The target is an anti-sigma factor antagonist from an unclassified Leptospira.

Target sequence: MKSIVELDAGDMQILRVLHTAPGLKEEEAIIIKITGEINLYSSQHIKEFIENLLKEGKNIFFIELSEVSYIDSSGLGVFLGIHSKIYKSGGGIHLCSPSTKVNYVLELTKLRGLLNVFSSLEDAFEAVAKK

Starting minibinder sequence: SRELLRRYERRYRGKPLNFDEYQELIDDFVELARRSPDRARDKREILAYLRRQFGPDAAAIIFNVFINQ

The predicted pose of the binder on its target:
């Protein structure tokens, strides 16, 4: 099943639910594209959206970040918490295509090693498909 | 409680953790904080450990997400 859901968090909008991740069944994997800033307010909406998908049985998420201009500790915390929740069941949060600014935040906070970060969606697909 | 923190300090001093090791540590610290007869003290000690292991920025995020509930 495929659906498109809008996330309205200031200037942040876009969600895509796709079934076409290579090597994955569509009912198990979700691609979410985020635009704008991930801050305290928008991270709450992102968290709620992903948690609702968890209730539907989705546990593999690819978060496309190429149009995310900034992320703060609230956003990093949301991804860290959800990743930990689903990691043992074989799921995960896969952060893809982070901008230069987002990469800098990941390095500054030293969280890159605790989060699944990929330079592209393709690299993330390949990593998950090899599991 | 202090024995758990000392054990993790000895095991991972100066070493990065992989995801499985990190997850085990988080699960243990969540349980320690949950069952503690002195939660404030044990949470402070957990935070101090996290700061030493992961640095102050990562520690604050980990603590707020998992421990300070």
């Amino acid at each position: 099943m495929k659906s498109i859901v809008e996330l309205d968090a200031g200037d942040m909008q876009i969600l895509r639910v796709l079934h076409t991740a290579p090597g994955l069944k569509e009912e198990e994997a979700i691609i979410i594209k985020i635009t704008g800033e991930i801050n305290l307010y928008s991270s709450q909406h992102i968290k709620e959206f992903i948690e609702n998908l968890l209730k539907e049985g989705k546990n593999i998420f690819f978060i496309e970040l190429s149009e995310v201009s900034y992320i703060d500790s609230s956003g990093l915390g949301v991804f860290l918490g959800i990743h930990s929740k689903i990691y043992k069941s074989g799921g995960g949060i896969h952060l893809c295509s982070p901008s230069t600014k987002v990469n800098y935040v990941l390095e500054l906070t030293k969280l890159r090693g605790l989060l699944n970060v990929f330079s592209s969606l393709e690299d993330a697909f390949e990593a998950v498909a090899k599991k | 409680s202090r024995e758990l923190l000392r054990r993790y300090e000895r095991r991972y001093r100066g070493k990065p953790l992989n995801f499985d090791e990190y997850q085990e540590l988080i699960d243990d610290f969540v349980e320690l904080a949950r069952r503690s007869p002195d939660r404030a003290r044990d949470k402070r000690e957990i935070l101090a450990y996290l700061r030493r292991q992961f640095g102050p920025d990562a520690a604050a995020i980990i603590f707020n997400v998992f421990i300070n509930q």

All structures and binding outcomes described here are computed predictions, and none comes from an assay.

What does S1P do? The binder's Ser1 lies in a loop and makes no lasting contact with the target.

Prediction: The replacement is predicted to be neutral. Proline makes no lasting contact either, probably because this end of the chain is away from the interface. Ser1 stays.

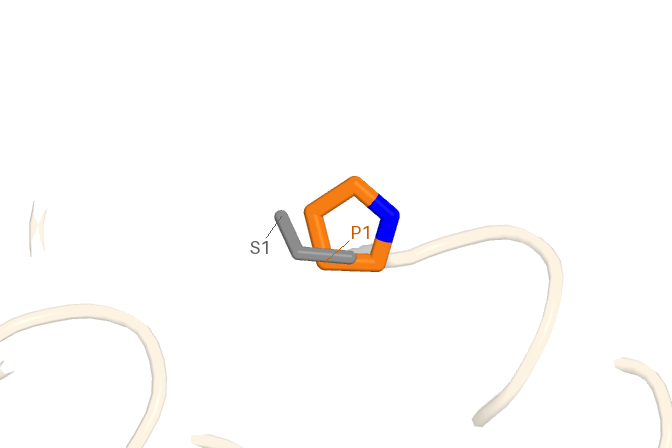
S1P is shown with no target residue near enough to draw, in the colours used for all close-ups: old side chain gray, new one orange, target residues blue. Dashes in these pictures mark polar contacts in a single prediction; the text counts only contacts that most of the models share.

What follows from Q23E? Gln23, in the binder's second helix, rests against the target's Ser84 and hydrogen bonds to it.

Prediction: Predicted binding is about the same. Glutamate keeps the hydrogen bond and also touches the target's Tyr87. Its similar shape seems to let it do the same job, with no evident gain from the charge. Gln23 stays.

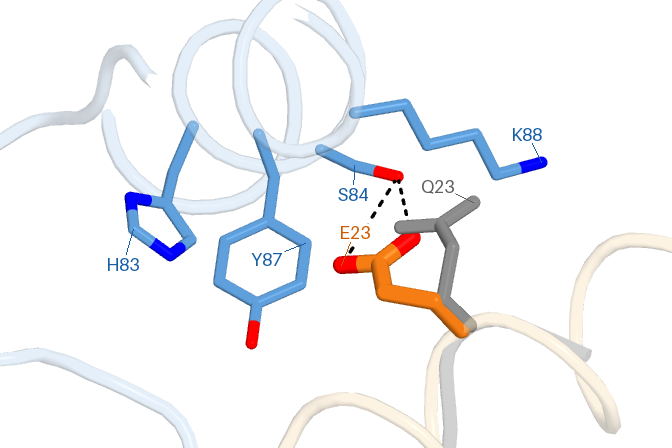
Q23E is shown with the target's His83, Ser84, Tyr87 and Lys88.

How does D20E fare? Asp20, also in the binder's second helix, hydrogen bonds to the target's Tyr87.

Prediction: The change is predicted to be harmless. The longer glutamate loses the bond and only grazes Tyr87, which suggests that this bond contributes little. Asp20 is retained.

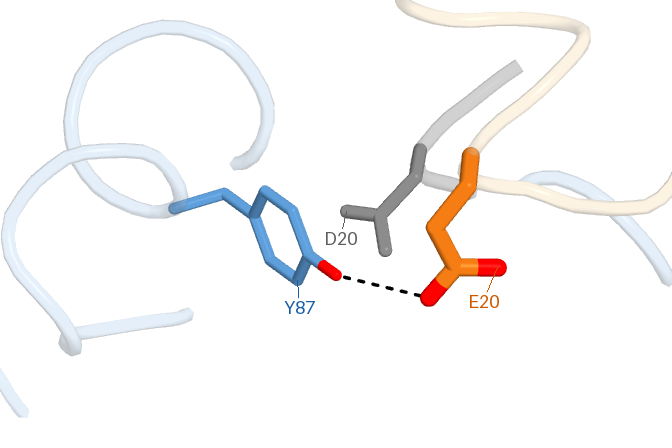
D20E is shown beside the target's Tyr87.

What is the effect of F66D? Phe66, in the binder's fourth helix, lies across Leu80, Gly81 and Ser84 of a target helix.

Prediction: Predicted binding is weaker. Aspartate makes no lasting target contact, and the binder's Gln23 loses its bond to Ser84, although its Phe19 now reaches that serine. A short, charged side chain probably cannot cover this largely nonpolar patch as a ring does. Phe66 stays.

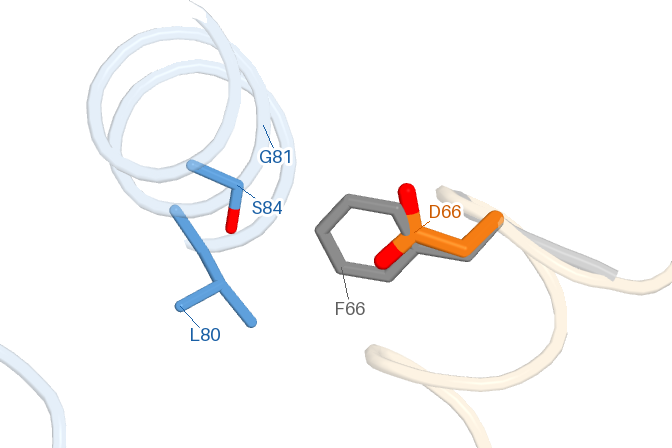
F66D is shown with the target's Leu80, Gly81 and Ser84.

What happens with Q23L? The binder's Gln23, which hydrogen bonds to the target's Ser84, gives way to a nonpolar side chain.

Prediction: This is predicted to be beneficial. Leucine gives up the bond but nestles against the target's Ser84, Tyr87 and Lys88, and the binder's Phe19 gains contact with Ser84. A snug fit against the tyrosine ring and the lysine's carbon chain seems to be worth more than the bond. Q23L is carried forward in the best design so far.

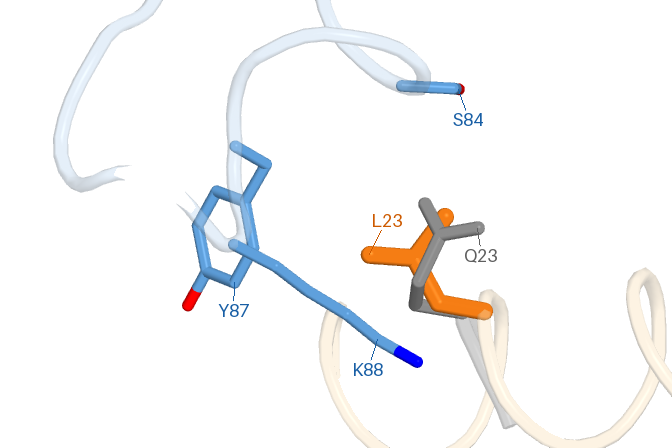
Q23L is shown with the target's Ser84, Tyr87 and Lys88.

What does F19L do? Phe19, in the binder's second helix, touches the target's His83, Ser84, Tyr87 and Leu114.

Prediction: Predicted binding is much weaker. Leucine keeps only His83 and Tyr87, and the binder's Phe66 loses the target's Gly81. The broad ring apparently spans the gap between the target's helix and the loop bearing Leu114, which leucine cannot do. Phe19 stays.

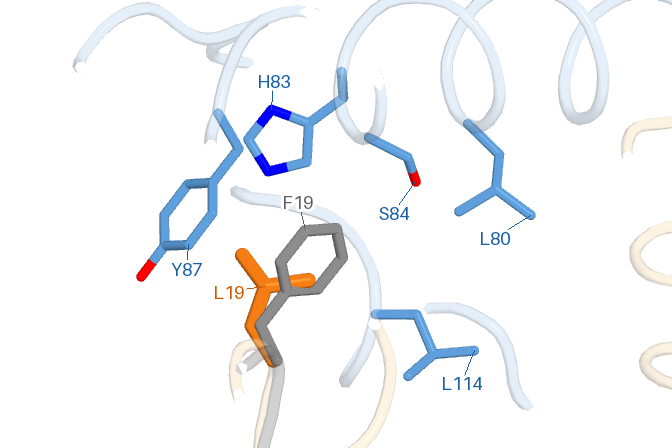
F19L is shown with the target's Leu80, His83, Ser84, Tyr87 and Leu114.

How does D57G turn out? Asp57, in the binder's fourth helix, leans on the target's Thr109.

Prediction: It is predicted to be neutral. Glycine hardly meets Thr109, but the binder's Ala58 forms a backbone-to-backbone hydrogen bond with that threonine, and its Ile61 reaches it too. These gains may offset the missing side chain and a lost contact between Phe66 and the target's Gly81. Asp57 is kept.

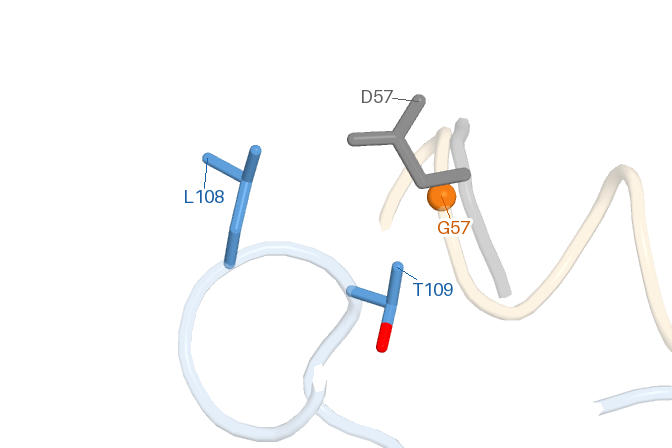
D57G is shown with the target's Leu108 and Thr109.

What comes of I61V? Ile61, in the binder's fourth helix, sits against the target's Ser73, Leu76 and Leu111.

Prediction: Predicted binding is essentially unchanged. Valine, one carbon smaller, loses Leu76 but holds the other two, while the binder's Ile62 gains the target's Leu114. The site seems to accept either branched nonpolar residue. Ile61 stays.

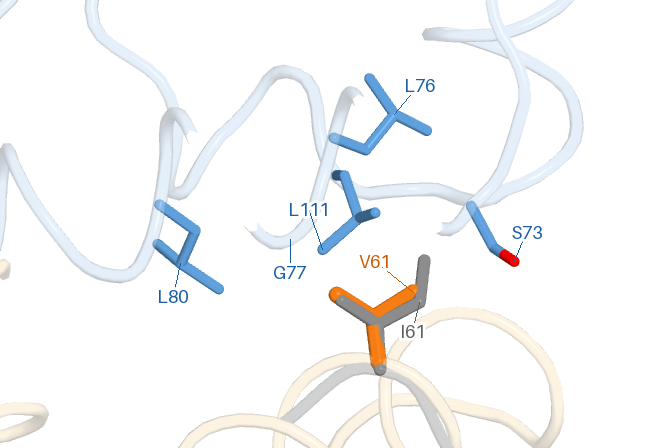
I61V is shown with the target's Ser73, Leu76, Gly77, Leu80 and Leu111.

What is the effect of Y22V? Tyr22, in the binder's second helix, rests on the target's Leu114.

Prediction: The replacement is predicted to be very harmful. Valine scarcely reaches Leu114, the binder's Leu23 loses the target's Ser84 and Lys88, and its Phe66 loses Gly81. New contacts from the binder's Phe19 and Val65 to Leu80, and from its Ile62 to Leu114, do not compensate. Removing the ring probably leaves a gap that shifts the surrounding fit. Tyr22 stays.

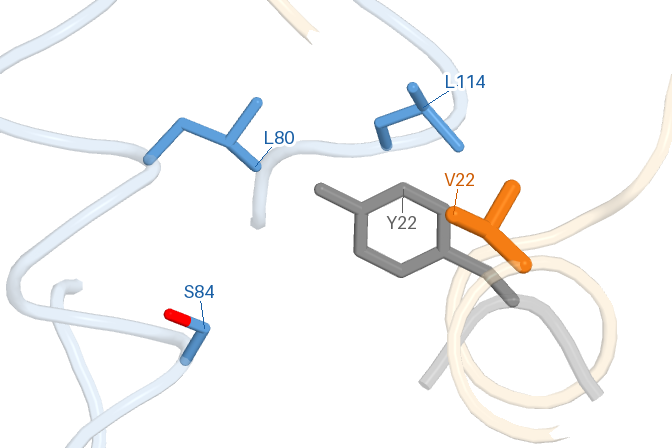
Y22V is shown with the target's Leu80, Ser84 and Leu114.

How does L23Y fare? The binder's Leu23 fits against the target's Ser84, Tyr87 and Lys88.

Prediction: Predicted binding is far weaker. Tyrosine keeps Ser84 and Tyr87 but trades Lys88 for the target's His83. The binder's Phe19 loses His83 and Ser84 and touches the target's Asn116 instead, so the larger ring appears to crowd its neighbour out of place. Leu23 is retained.

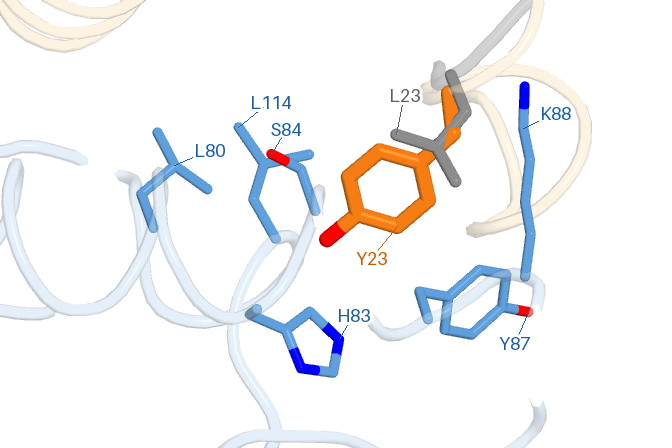
L23Y is shown with nearby target residues, including His83, Ser84, Tyr87 and Lys88.

What happens with Y22R? The binder's Tyr22, whose ring meets the target's Leu114, becomes a flexible, positively charged residue.

Prediction: This is predicted to be strongly deleterious. The binder cannot be placed reliably on the target, so no new contacts can be described. A charge beside the nonpolar Leu114, together with the loss of the ring, is a plausible cause. Tyr22 stays.

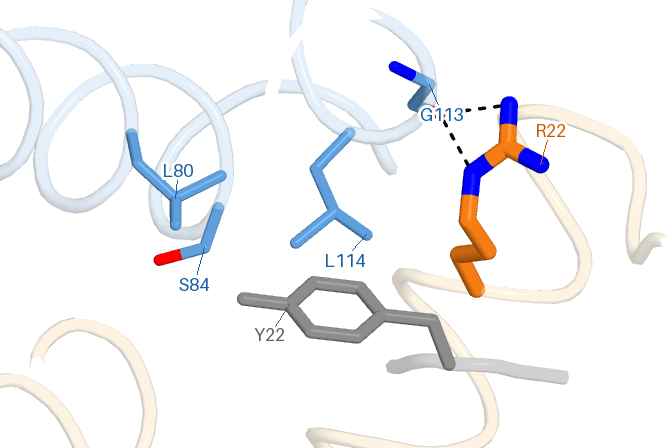
Y22R is shown with the target's Leu80, Ser84, Gly113 and Leu114.

What does L23H do? A polar ring takes the place of the binder's Leu23, which touches the target's Ser84, Tyr87 and Lys88.

Prediction: Predicted binding is weaker. Histidine hydrogen bonds to Ser84 and touches Tyr87, but misses Lys88. The binder's Phe19 moves from the target's His83 and Ser84 to its Leu115 and Asn116. As with tyrosine, a ring here seems to displace Phe19, and the hydrogen bond does not make up for it. Leu23 stays.

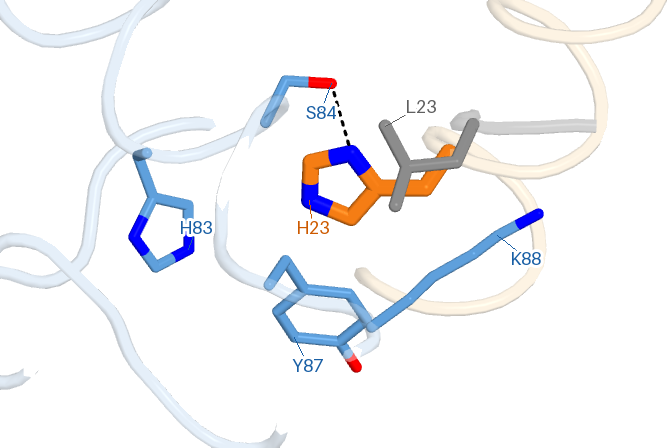
L23H is shown with the target's His83, Ser84, Tyr87 and Lys88.

What follows from L23T? The binder's Leu23, set against the target's Ser84, Tyr87 and Lys88, becomes a smaller residue with a hydroxyl group.

Prediction: The change is predicted to be very harmful. Threonine touches only Lys88, and the binder's Phe19 loses Ser84. It is probably too short to fill the site, whereas glutamine, glutamate and leucine all reach Ser84 without a bulky ring. Leu23 is kept.

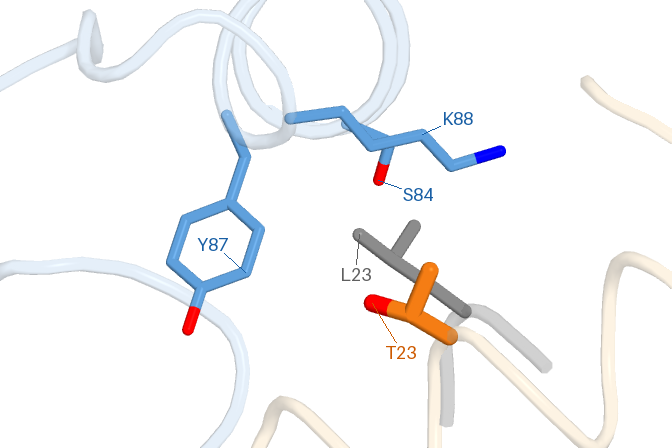
L23T is shown with the target's Ser84, Tyr87 and Lys88.

How does F54R turn out? Phe54, in the binder's third helix, lies against the target's Leu114.

Prediction: Predicted binding is much weaker. Arginine still touches Leu114, so the contacts alone do not explain the drop. The cost may come from putting a charge against a nonpolar side chain, near the target's positive Lys110. Phe54 stays.

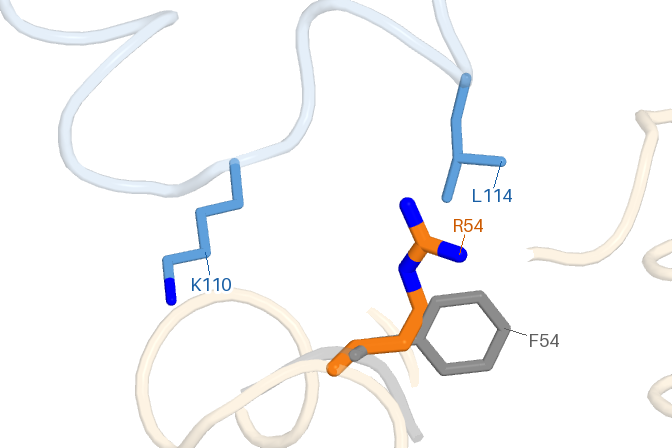
F54R is shown with the target's Lys110 and Leu114.

What comes of A58I? Ala58, in the binder's fourth helix, touches the target's Leu111.

Prediction: It is predicted to be strongly deleterious. Isoleucine still meets Leu111, but the binder's Phe54, Asp57 and Ile61 lose the target's Leu114, Thr109 and Leu111, respectively. The extra bulk probably wedges the two surfaces apart. Ala58 is retained.

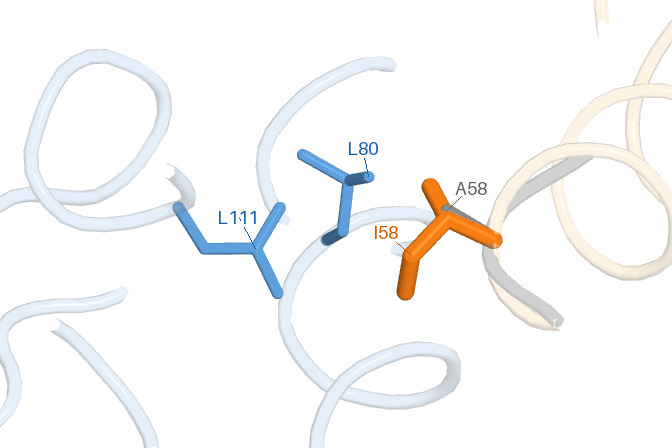
A58I is shown with the target's Leu80 and Leu111, with the old binder laid onto the new pose.

What is the effect of Y22F? The binder's Tyr22, which rests on the target's Leu114, loses its hydroxyl group.

Prediction: The replacement is predicted to be helpful. Phenylalanine keeps Leu114, and the binder's Phe19 gains the target's Leu80, though its Phe66 loses Gly81. Taken with the valine and arginine outcomes, this suggests that the site suits a large ring, preferably a wholly nonpolar one. Y22F joins Q23L in the best design so far.

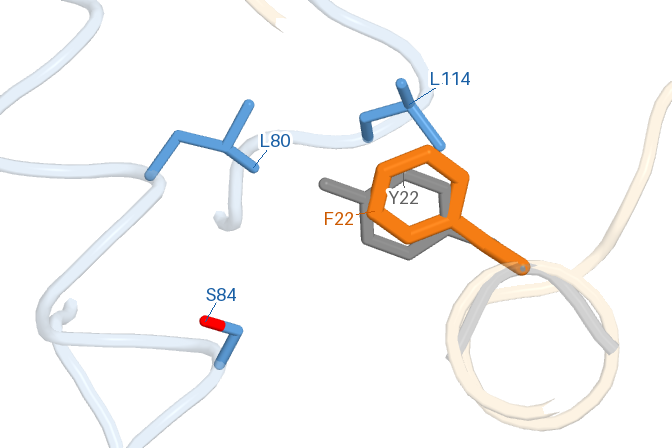
Y22F is shown with the target's Leu80, Ser84 and Leu114.

What does F19L do with Phe22 in place? The binder's Phe19 now touches the target's Leu80, His83, Ser84, Tyr87 and Leu114.

Prediction: Predicted binding is weaker. Leucine again keeps only His83 and Tyr87, and the binder's Phe54 loses Leu114. The ring at position 22 apparently cannot stand in for the reach of the one at 19. Phe19 stays.

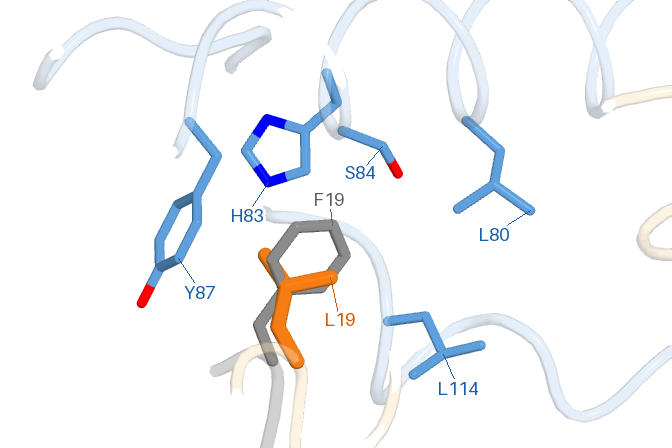
F19L in the Phe22 design is shown with the target's Leu80, His83, Ser84, Tyr87 and Leu114.

The best design overall carries Y22F/Q23L. Its predicted binding is much stronger than that of the starting design, and its interface is modelled with confidence.

Final minibinder sequence: SRELLRRYERRYRGKPLNFDEFLELIDDFVELARRSPDRARDKREILAYLRRQFGPDAAAIIFNVFINQ

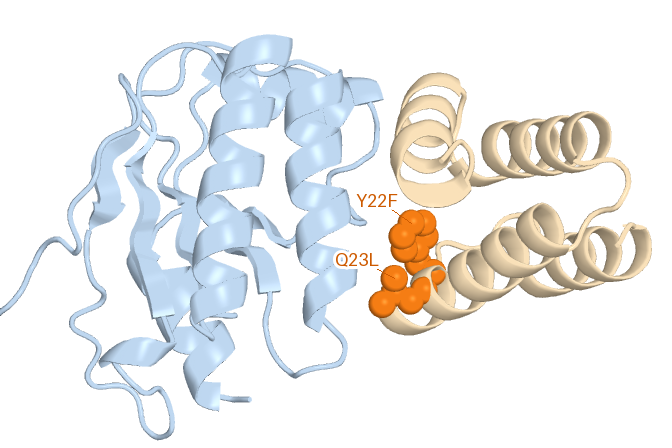
The whole final complex is shown with the target pale blue, the binder pale orange and the side chains that differ from the start as orange spheres.

For this target, the predictions favor a well-fitted nonpolar surface covering the helix from Leu80 to Lys88 and the loop holding Leu111 and Leu114. On the binder, they favor phenylalanine at 19 to bridge those two regions, at 22 and 54 to cover Leu114, and at 66 to lie over Leu80 and Ser84. Position 23 does best with leucine, which reaches Ser84, Tyr87 and Lys88 while leaving room for Phe19. Position 58 favors a small residue against Leu111, and position 61 accepts isoleucine or valine.

The binder's polar residues at 20 and 57 each tolerate the replacement tried. Its Asp27 forms a salt bridge with the target's Lys88 and its Val65 rests on the target's Gly77, but neither is varied, so their worth is unknown. The predictions argue against charged residues at binder positions 22, 54 and 66, smaller side chains at 19 and 22, a ring or a short side chain at 23, and added bulk at 58.